# A Nanobody against a Fungal Inhibitor I9 Domain: Edits across the Interface

## The target and its site

The target is an Inhibitor I9 domain-containing protein from Agaricales, the order of gilled mushrooms; the chain shown may be one domain of a longer protein. Domains of this family are best known as the propeptides of subtilisin-like proteases.

Target sequence: MSSNQKFIVTFKDGVSQDEIKKYVEQVNGSGGKVYHNYDGVITGFAAEIPPQTLQAFQKQQSLTDSIIQGIEPDGEVHIN

The binder is a nanobody, a single antibody domain that reaches its target mainly through three loops, CDR1, CDR2 and CDR3.

Starting binder sequence: QVQLVESGGGLVQAGGSLRLSCAASGSTSGIFRSGWYRQAPGKERELVAAISSDGGRTYYADSVKGRFTISRDNAKNTVYLQMNSLKPEDTAVYYCAAWDRETQKDYWGQGTQVTVSS

Predicted structure:
């Protein structure tokens, strides 16, 4: 299994943890691993995210009504 | 590390105004988002307002929309909460908080008391 890259996914303000949980389940269910949850000054999670799941999140982020605030690398980014 | 110090709290009559300040010191260049939280006696701490480090994104709790304004002055590393039309239910300890992307941790101030008398 190829190594999944690590990302920090943040959500817009006012988004419930129940809505965020849907993304956590998508990561975990697609072979990724959420390893940190943020429920403080920022809301979101850090995860090892499979490439196909990352593409789905990036597509959702581009939608006008997206709840995703940002997707940032957690550490060095490896482009291949 | 980031240190946050609140100021500007006090006693004010209902309908009045206060301006809270949150001065950040230490390694502040990594701060990604700052916010104001409040905790009234016997209640859970709640987010009141938040602002991104570039000032472009703001958030307000429904209970304060139209009355409170968050802003920042990056030259002073200071975040402000302008509180207008204060109500007795705004009485709480107000905490400044920030999330730093470099350390990936939340930092909290000591809190400042705001008391609104009728």
């Amino acid at each position: 299994m190829s190594s999944n890259q690590k990302f920090i996914v943040t959500f817009k303000d006012g988004v419930s943890q129940d809505e965020i949980k849907k993304y956590v389940e998508q990561v975990n269910g697609s072979g990724g691993k959420v390893y940190h949850n943020y429920d403080g000054v920022i809301t979101g999670f850090a995860a090892e995210i499979p490439p196909q799941t990352l593409q789905a999140f990036q597509k959702q982020q581009s939608l006008t009504d997206s709840i995703i605030q940002g997707i940032e690398p957690d550490g060095e980014v490896h482009i291949n | 590390q980031v240190q946050l110090v609140e100021s500007g709290g006090g006693l004010v009559q209902a309908g009045g105004s206060l301006r809270l300040s949150c001065a950040a010191s230490g390694s502040t260049s990594g701060i990604f988002r700052s916010g104001w939280y409040r905790q009234a006696p016997g209640k859970e701490r709640e987010l009141v307002a938040a602002i991104s480090s570039d000032g472009g994104r703001t958030y307000y709790a429904d209970s304060v929309k139209g009355r409170f304004t968050i802003s920042r002055d990056n030259a002073k590393n200071t975040v402000y909460l302008q509180m207008n039309s204060l109500k007795p239910e705004d009485t709480a300890v107000y905490y400044c908080a920030a999330w730093d992307r470099e350390t990936q941790k939340d930092y909290w101030g000591q809190g400042t008391q705001v008391t609104v008398s009728s």

Residue numbers run sequentially along each chain as shown, not by an antibody numbering scheme. Every structure and every change in binding described here is computed; none is measured.

The site on the target combines several surfaces. Target Val41 and Ile42 offer a greasy patch, with Tyr38 and His36 nearby on a strand. Target Asp13, Glu72 and Asp74 supply negative charge, while Gln69 is polar and uncharged. In the starting model, binder Phe32 and Trp99 cover the greasy patch. Binder Arg33 pairs with target Asp13, and binder Arg101 pairs with target Glu72. Binder Asp106 hydrogen-bonds to the backbone of target Val41, binder Gln104 reaches target Ile8, Tyr38 and Asp74, and binder Arg57 and Tyr59 meet target Gln69 and Asp13.

## CDR3 and CDR2 over the greasy patch and Asp13

Put simply, p.Glu102Ser is predicted to make this binder stick to the target about as tightly as before. The starting design therefore remains the running best. Glu102 sits in CDR3 without a steady target contact, and Ser102 has none either. Nearby shifts are small: binder Asp106 gains packing against target Gly40, while binder Arg33 loses its hydrogen bond to the Val41 backbone. A side chain that does not engage the target probably has little to lose when its charge is removed.

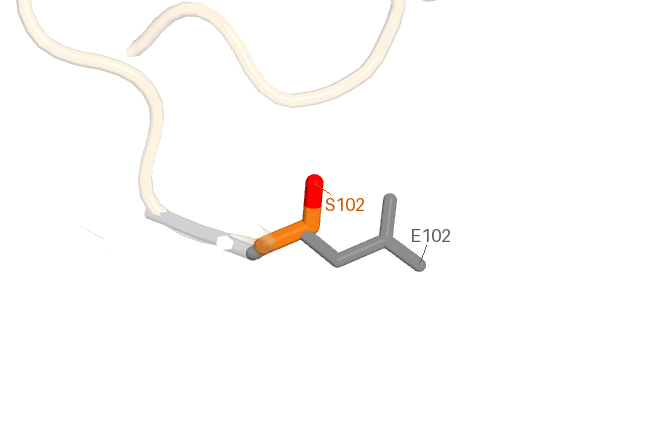
Close-up of p.Glu102Ser with the old side chain in gray and the new one in orange, the old binder laid onto the new pose, and no target residue close enough to be drawn in blue. In every panel, a dashed line is a polar contact in that particular model; the text counts only contacts that most of the models share.

p.Trp99Phe — predicted call: better. The edit is carried forward into a new running best. In CDR3, Trp99 rests on target Val41 and Ile42; Phe99 keeps both and adds Tyr38. Elsewhere, binder Arg57 gains a hydrogen bond to the Gln69 backbone, and binder Gln104 gives up its hydrogen bond to target Asp74. A likely reason is that the smaller aromatic ring settles better among these greasy and aromatic neighbors.

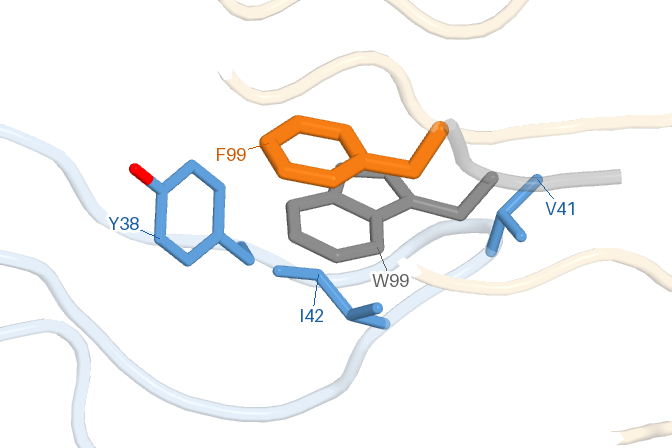
Close-up of p.Trp99Phe with target Tyr38, Val41 and Ile42.

It is p.Tyr59Arg that is being evaluated, and the resulting binder is predicted to be a looser binder of the target than the running best, which stays unchanged. Tyr59, in CDR2, lies against target Asp13. Arg59 forms a salt bridge with Asp13, hydrogen-bonds to the Phe11 backbone and packs against Gln69. However, binder Arg33 loses its own salt bridge with Asp13 and its packing on Val41. The new arginine seems to take over an existing charge pairing rather than add one.

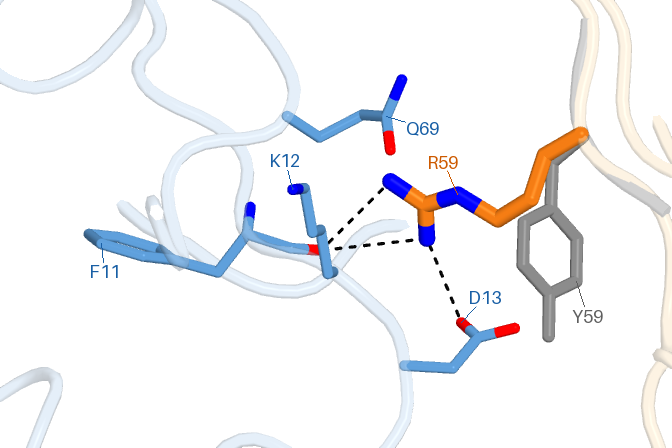
Close-up of p.Tyr59Arg with target Phe11, Lys12, Asp13 and Gln69, the old binder laid onto the new pose.

Computed p.Phe99Arg vs. the running best; predicted outcome strongly negative for binding. The edit is dropped. Phe99 covers target Tyr38, Val41 and Ile42, whereas the model finds no reliable placement for the variant, so Arg99 has no contacts to interpret. A positive charge is probably a poor replacement for an aromatic ring on this largely greasy surface.

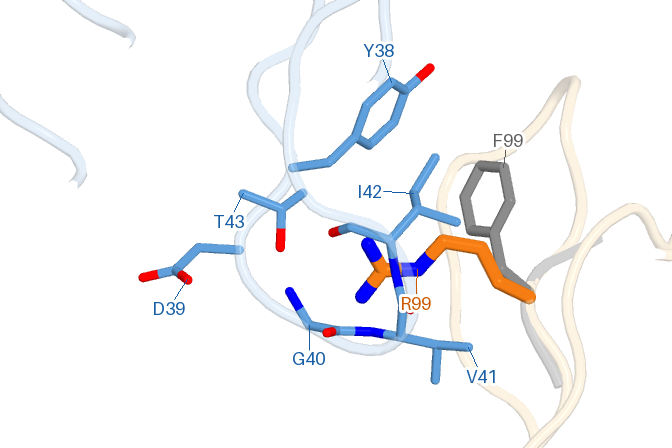
Close-up of p.Phe99Arg with target Tyr38, Asp39, Gly40, Val41, Ile42 and Thr43, the variant laid onto the earlier design's pose.

According to the prediction, the p.Phe99Glu variant binds the target far worse than the running best, so Phe99 is kept. The same packing on target Tyr38, Val41 and Ile42 is at stake, and again the predicted pose is too uncertain to read contacts from. With either sign of charge giving a large predicted loss, the likely problem is charge itself in place of a greasy ring.

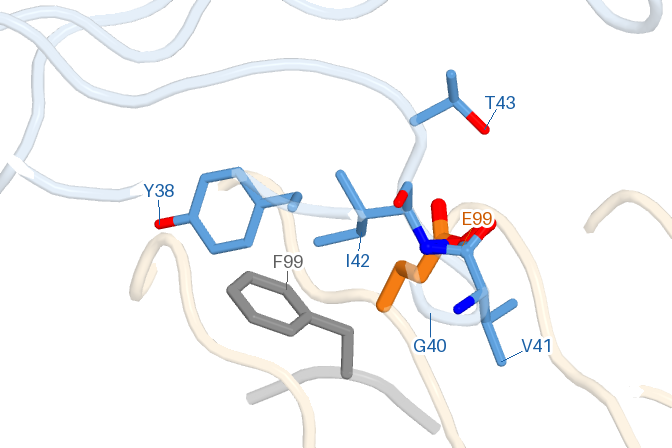
Close-up of p.Phe99Glu with target Tyr38, Gly40, Val41, Ile42 and Thr43.

## The CDR3 arginine near Glu72 and Pro73

It is the p.Arg101Phe variant whose binding to the target is assessed here, and that binding is predicted to be weaker than that of the running best. The edit is not kept. In the running best, the Arg101 side chain hydrogen-bonds to the backbone of target Pro73, close to acidic Glu72 and Asp74. Phe101 comes without a trustworthy pose. It carries no positive charge to suit these acidic neighbors, which may explain the loss.

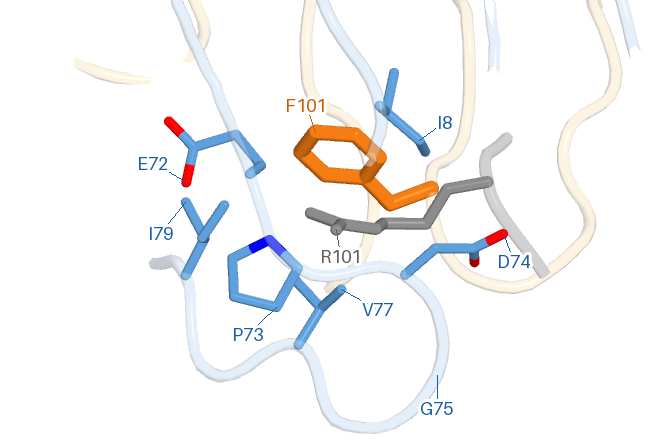
Close-up of p.Arg101Phe with target Ile8, Glu72, Pro73, Asp74, Gly75, Val77 and Ile79.

Put simply, p.Arg101Tyr is predicted to make this binder stick to the target far less tightly, and Arg101 stays. The contact at risk is again the hydrogen bond to the Pro73 backbone, and Tyr101 cannot be placed with confidence. Tyrosine can form hydrogen bonds, so that ability alone does not appear sufficient here; the missing positive charge is a plausible common factor with phenylalanine.

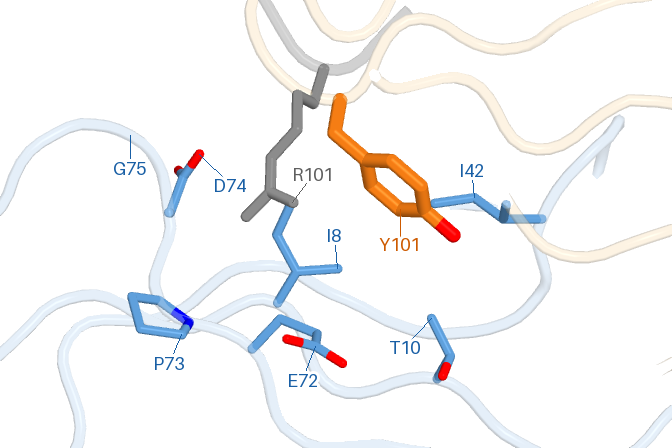
Close-up of p.Arg101Tyr with target Ile8, Thr10, Ile42, Glu72, Pro73, Asp74 and Gly75, the variant laid onto the earlier design's pose.

## From the end of CDR3 to CDR1

p.Asp106Glu — predicted call: far worse. The running best keeps Asp106. This CDR3 side chain hydrogen-bonds to the backbone of target Val41 and packs against the same residue. Glu106 has the same charge but is longer, and its pose is not dependable. Since charge is unchanged, the added length is the likelier difficulty.

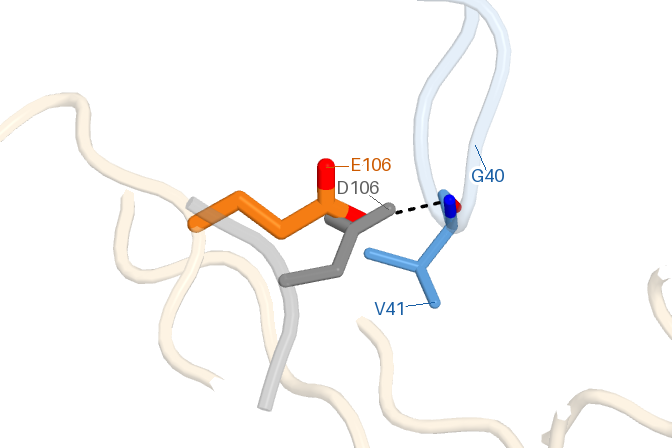
Close-up of p.Asp106Glu with target Gly40 and Val41.

It is p.Arg33Asn that is being evaluated, and the resulting binder is predicted to be a far looser binder of the target than the running best. The edit is set aside. Arg33, in CDR1, joins a salt bridge with target Asp13 to a hydrogen bond with the Val41 backbone and packing on Val41 and Ile42. Asn33 yields no firm pose. Being shorter and uncharged, asparagine cannot supply the salt bridge, a probable contributor to the loss.

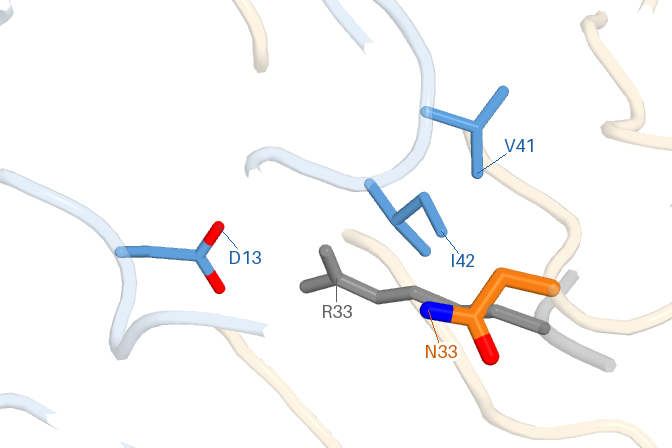
Close-up of p.Arg33Asn with target Asp13, Val41 and Ile42.

Computed p.Ser34Thr vs. the running best; predicted outcome positive for binding. The edit is carried forward, so the running best now holds Phe99 and Thr34. Residue 34 lies next to Arg33 in CDR1, but neither serine nor threonine makes a steady target contact, and no other contact changes. The contacts do not explain this gain.

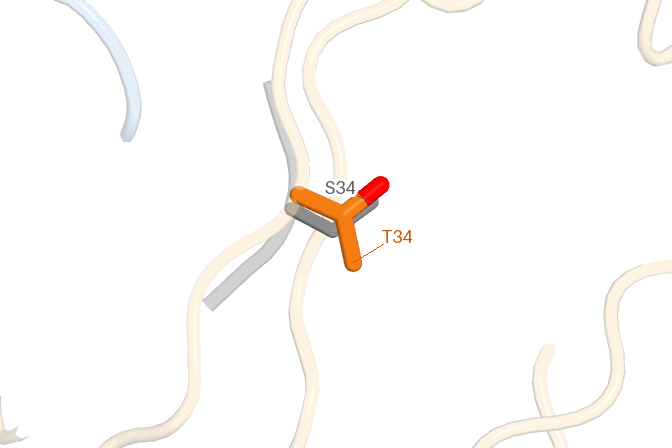
Close-up of p.Ser34Thr, with no target residue close enough to be drawn.

## Back along CDR3

According to the prediction, the p.Ala98Phe variant binds the target far worse than the running best, and Ala98 is retained. Both Ala98 and Phe98 only graze target Val41, so the larger side chain gains nothing visible there. Meanwhile, binder Arg101 loses its packing on target Ile8. The added bulk may disturb the loop, although the contacts alone do not account for so large a drop.

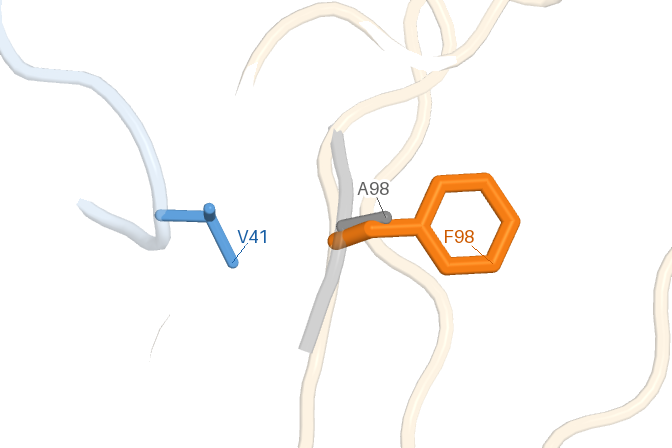
Close-up of p.Ala98Phe with target Val41.

It is the p.Gln104His variant whose binding to the target is assessed here, and that binding is predicted to be far stronger than that of the running best. The edit is carried forward, joining Phe99 and Thr34. Gln104 packs on target His36 and Tyr38 and hydrogen-bonds to Tyr38; His104 keeps the hydrogen bond and the His36 packing but no longer packs on Tyr38. Binder Arg57 gains a hydrogen bond to target Gln69, while binder Arg101 loses its packing on Ile8. Histidine's ring can both stack and hydrogen-bond, which may suit this aromatic pair, but these modest changes do not fully explain the size of the gain.

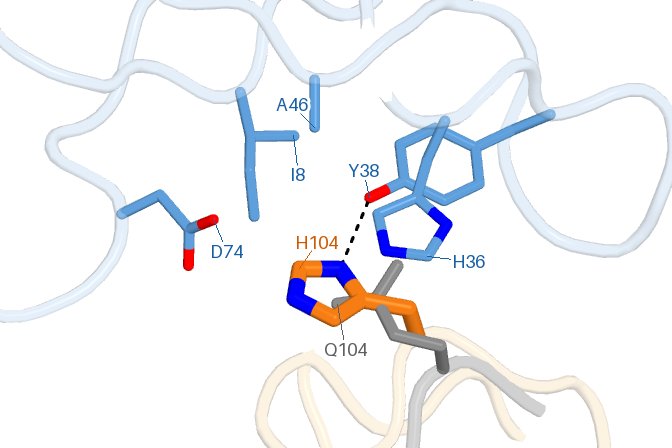
Close-up of p.Gln104His with target Ile8, His36, Tyr38, Ala46 and Asp74.

Put simply, p.Arg101Asp is predicted to make this binder stick to the target far less tightly, and the edit is rejected. Arg101 hydrogen-bonds to the Pro73 backbone; Asp101 loses that bond and packs on target Ile8 instead. The edit also replaces positive charge with negative near target Glu72 and Asp74, where repulsion is a likely cost.

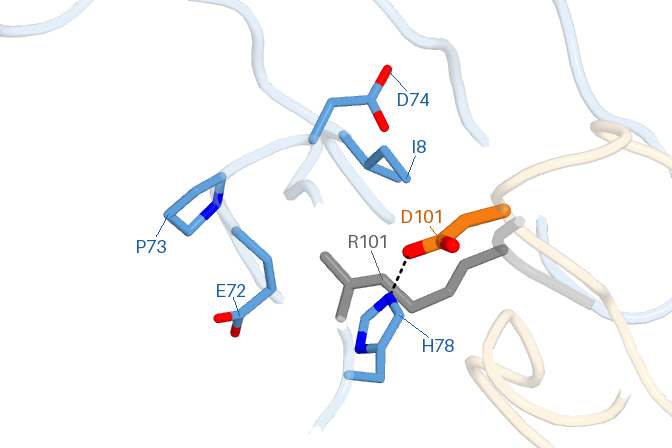
Close-up of p.Arg101Asp with target Ile8, Glu72, Pro73, Asp74 and His78.

p.Phe99Leu — predicted call: far worse. Phe99 remains in the running best. It packs on target Tyr38, Val41 and Ile42, while Leu99 has no pose firm enough to interpret. Leucine is greasy too, so greasiness alone seems inadequate; the flat aromatic ring probably matters.

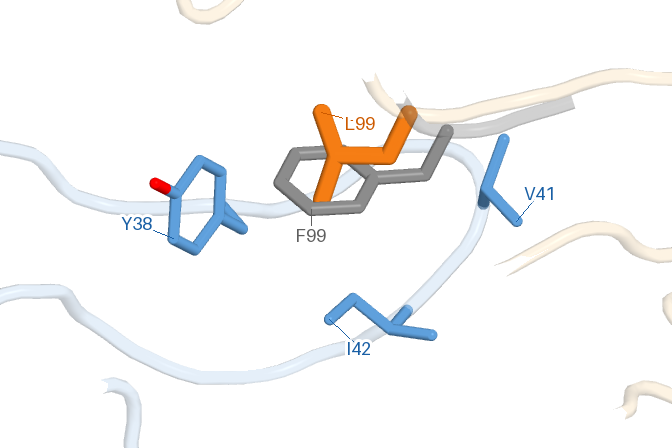
Close-up of p.Phe99Leu with target Tyr38, Val41 and Ile42.

## CDR2 beside Asp13 and Gln69

It is p.Tyr59Ile that is being evaluated, and the resulting binder is predicted to be a far looser binder of the target than the running best. Tyr59 is kept. Its packing on target Asp13 shrinks to a faint touch on Asp13 and Gln69 with Ile59. Binder Arg33 loses its salt bridge with Asp13, and binder Arg57 its hydrogen bond to Gln69. A greasy, non-aromatic side chain is probably a poor partner for this polar pair.

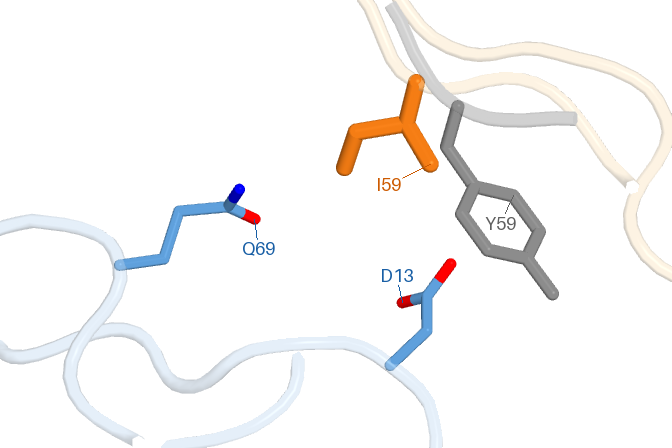
Close-up of p.Tyr59Ile with target Asp13 and Gln69.

Computed p.Arg57Lys vs. the running best; predicted outcome about flat for binding. The edit is not adopted. Arg57 hydrogen-bonds to and packs on target Gln69, whereas Lys57 makes only slight contact. Lysine keeps the positive charge, and the prediction seems tolerant of losing the closer contact.

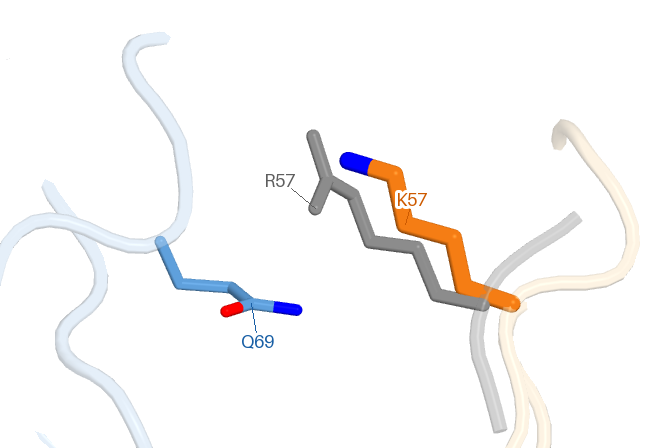
Close-up of p.Arg57Lys with target Gln69.

## The final complex

The overall best design combines p.Ser34Thr + p.Trp99Phe + p.Gln104His. It is predicted to bind far better than the starting design, and its modelled interface is confident. Whether it binds in reality is unknown.

Final binder sequence: QVQLVESGGGLVQAGGSLRLSCAASGSTSGIFRTGWYRQAPGKERELVAAISSDGGRTYYADSVKGRFTISRDNAKNTVYLQMNSLKPEDTAVYYCAAFDRETHKDYWGQGTQVTVSS

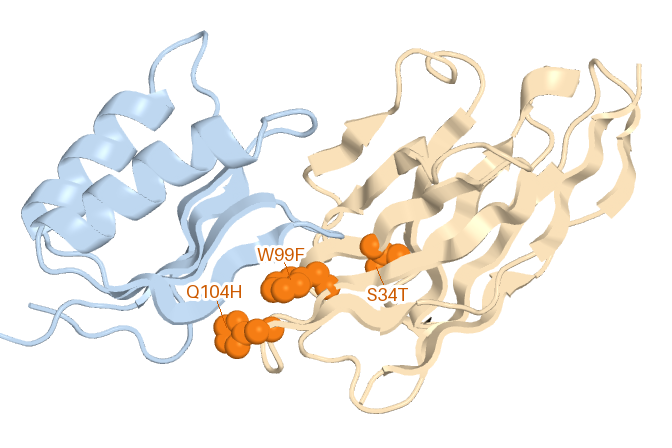
The whole final complex, with the target in pale blue, the binder in pale orange and the side chains that differ from the start as orange spheres.

## What this target wants from a binder

The predictions favor an aromatic side chain at binder position 99, over target Tyr38, Val41 and Ile42. Phenylalanine is preferred to tryptophan, while leucine and either charge tested are strongly disfavored. At position 104, histidine is favored over glutamine beside target His36 and Tyr38.

Around this center, charge and size both matter. Arginine is favored at position 33, facing Asp13 and Val41, and at position 101, near Glu72 and Pro73; phenylalanine, tyrosine and aspartate all lose ground at 101. Position 106 favors aspartate over the longer glutamate, and position 98 favors small alanine over phenylalanine. Tyrosine is preferred at 59, where neither arginine nor isoleucine serves as well and both coincide with loss of the Arg33 salt bridge.

Some positions are more forgiving. Position 57 accepts arginine or lysine, and position 102, away from the target, accepts glutamate or serine. Threonine at 34 is favored for reasons the contacts leave open. Phe32 and Tyr37 also touch the target, but no edit tests them. The predictions therefore advise against placing charge on the greasy patch, removing the arginines at 33 and 101, or adding bulk at 98.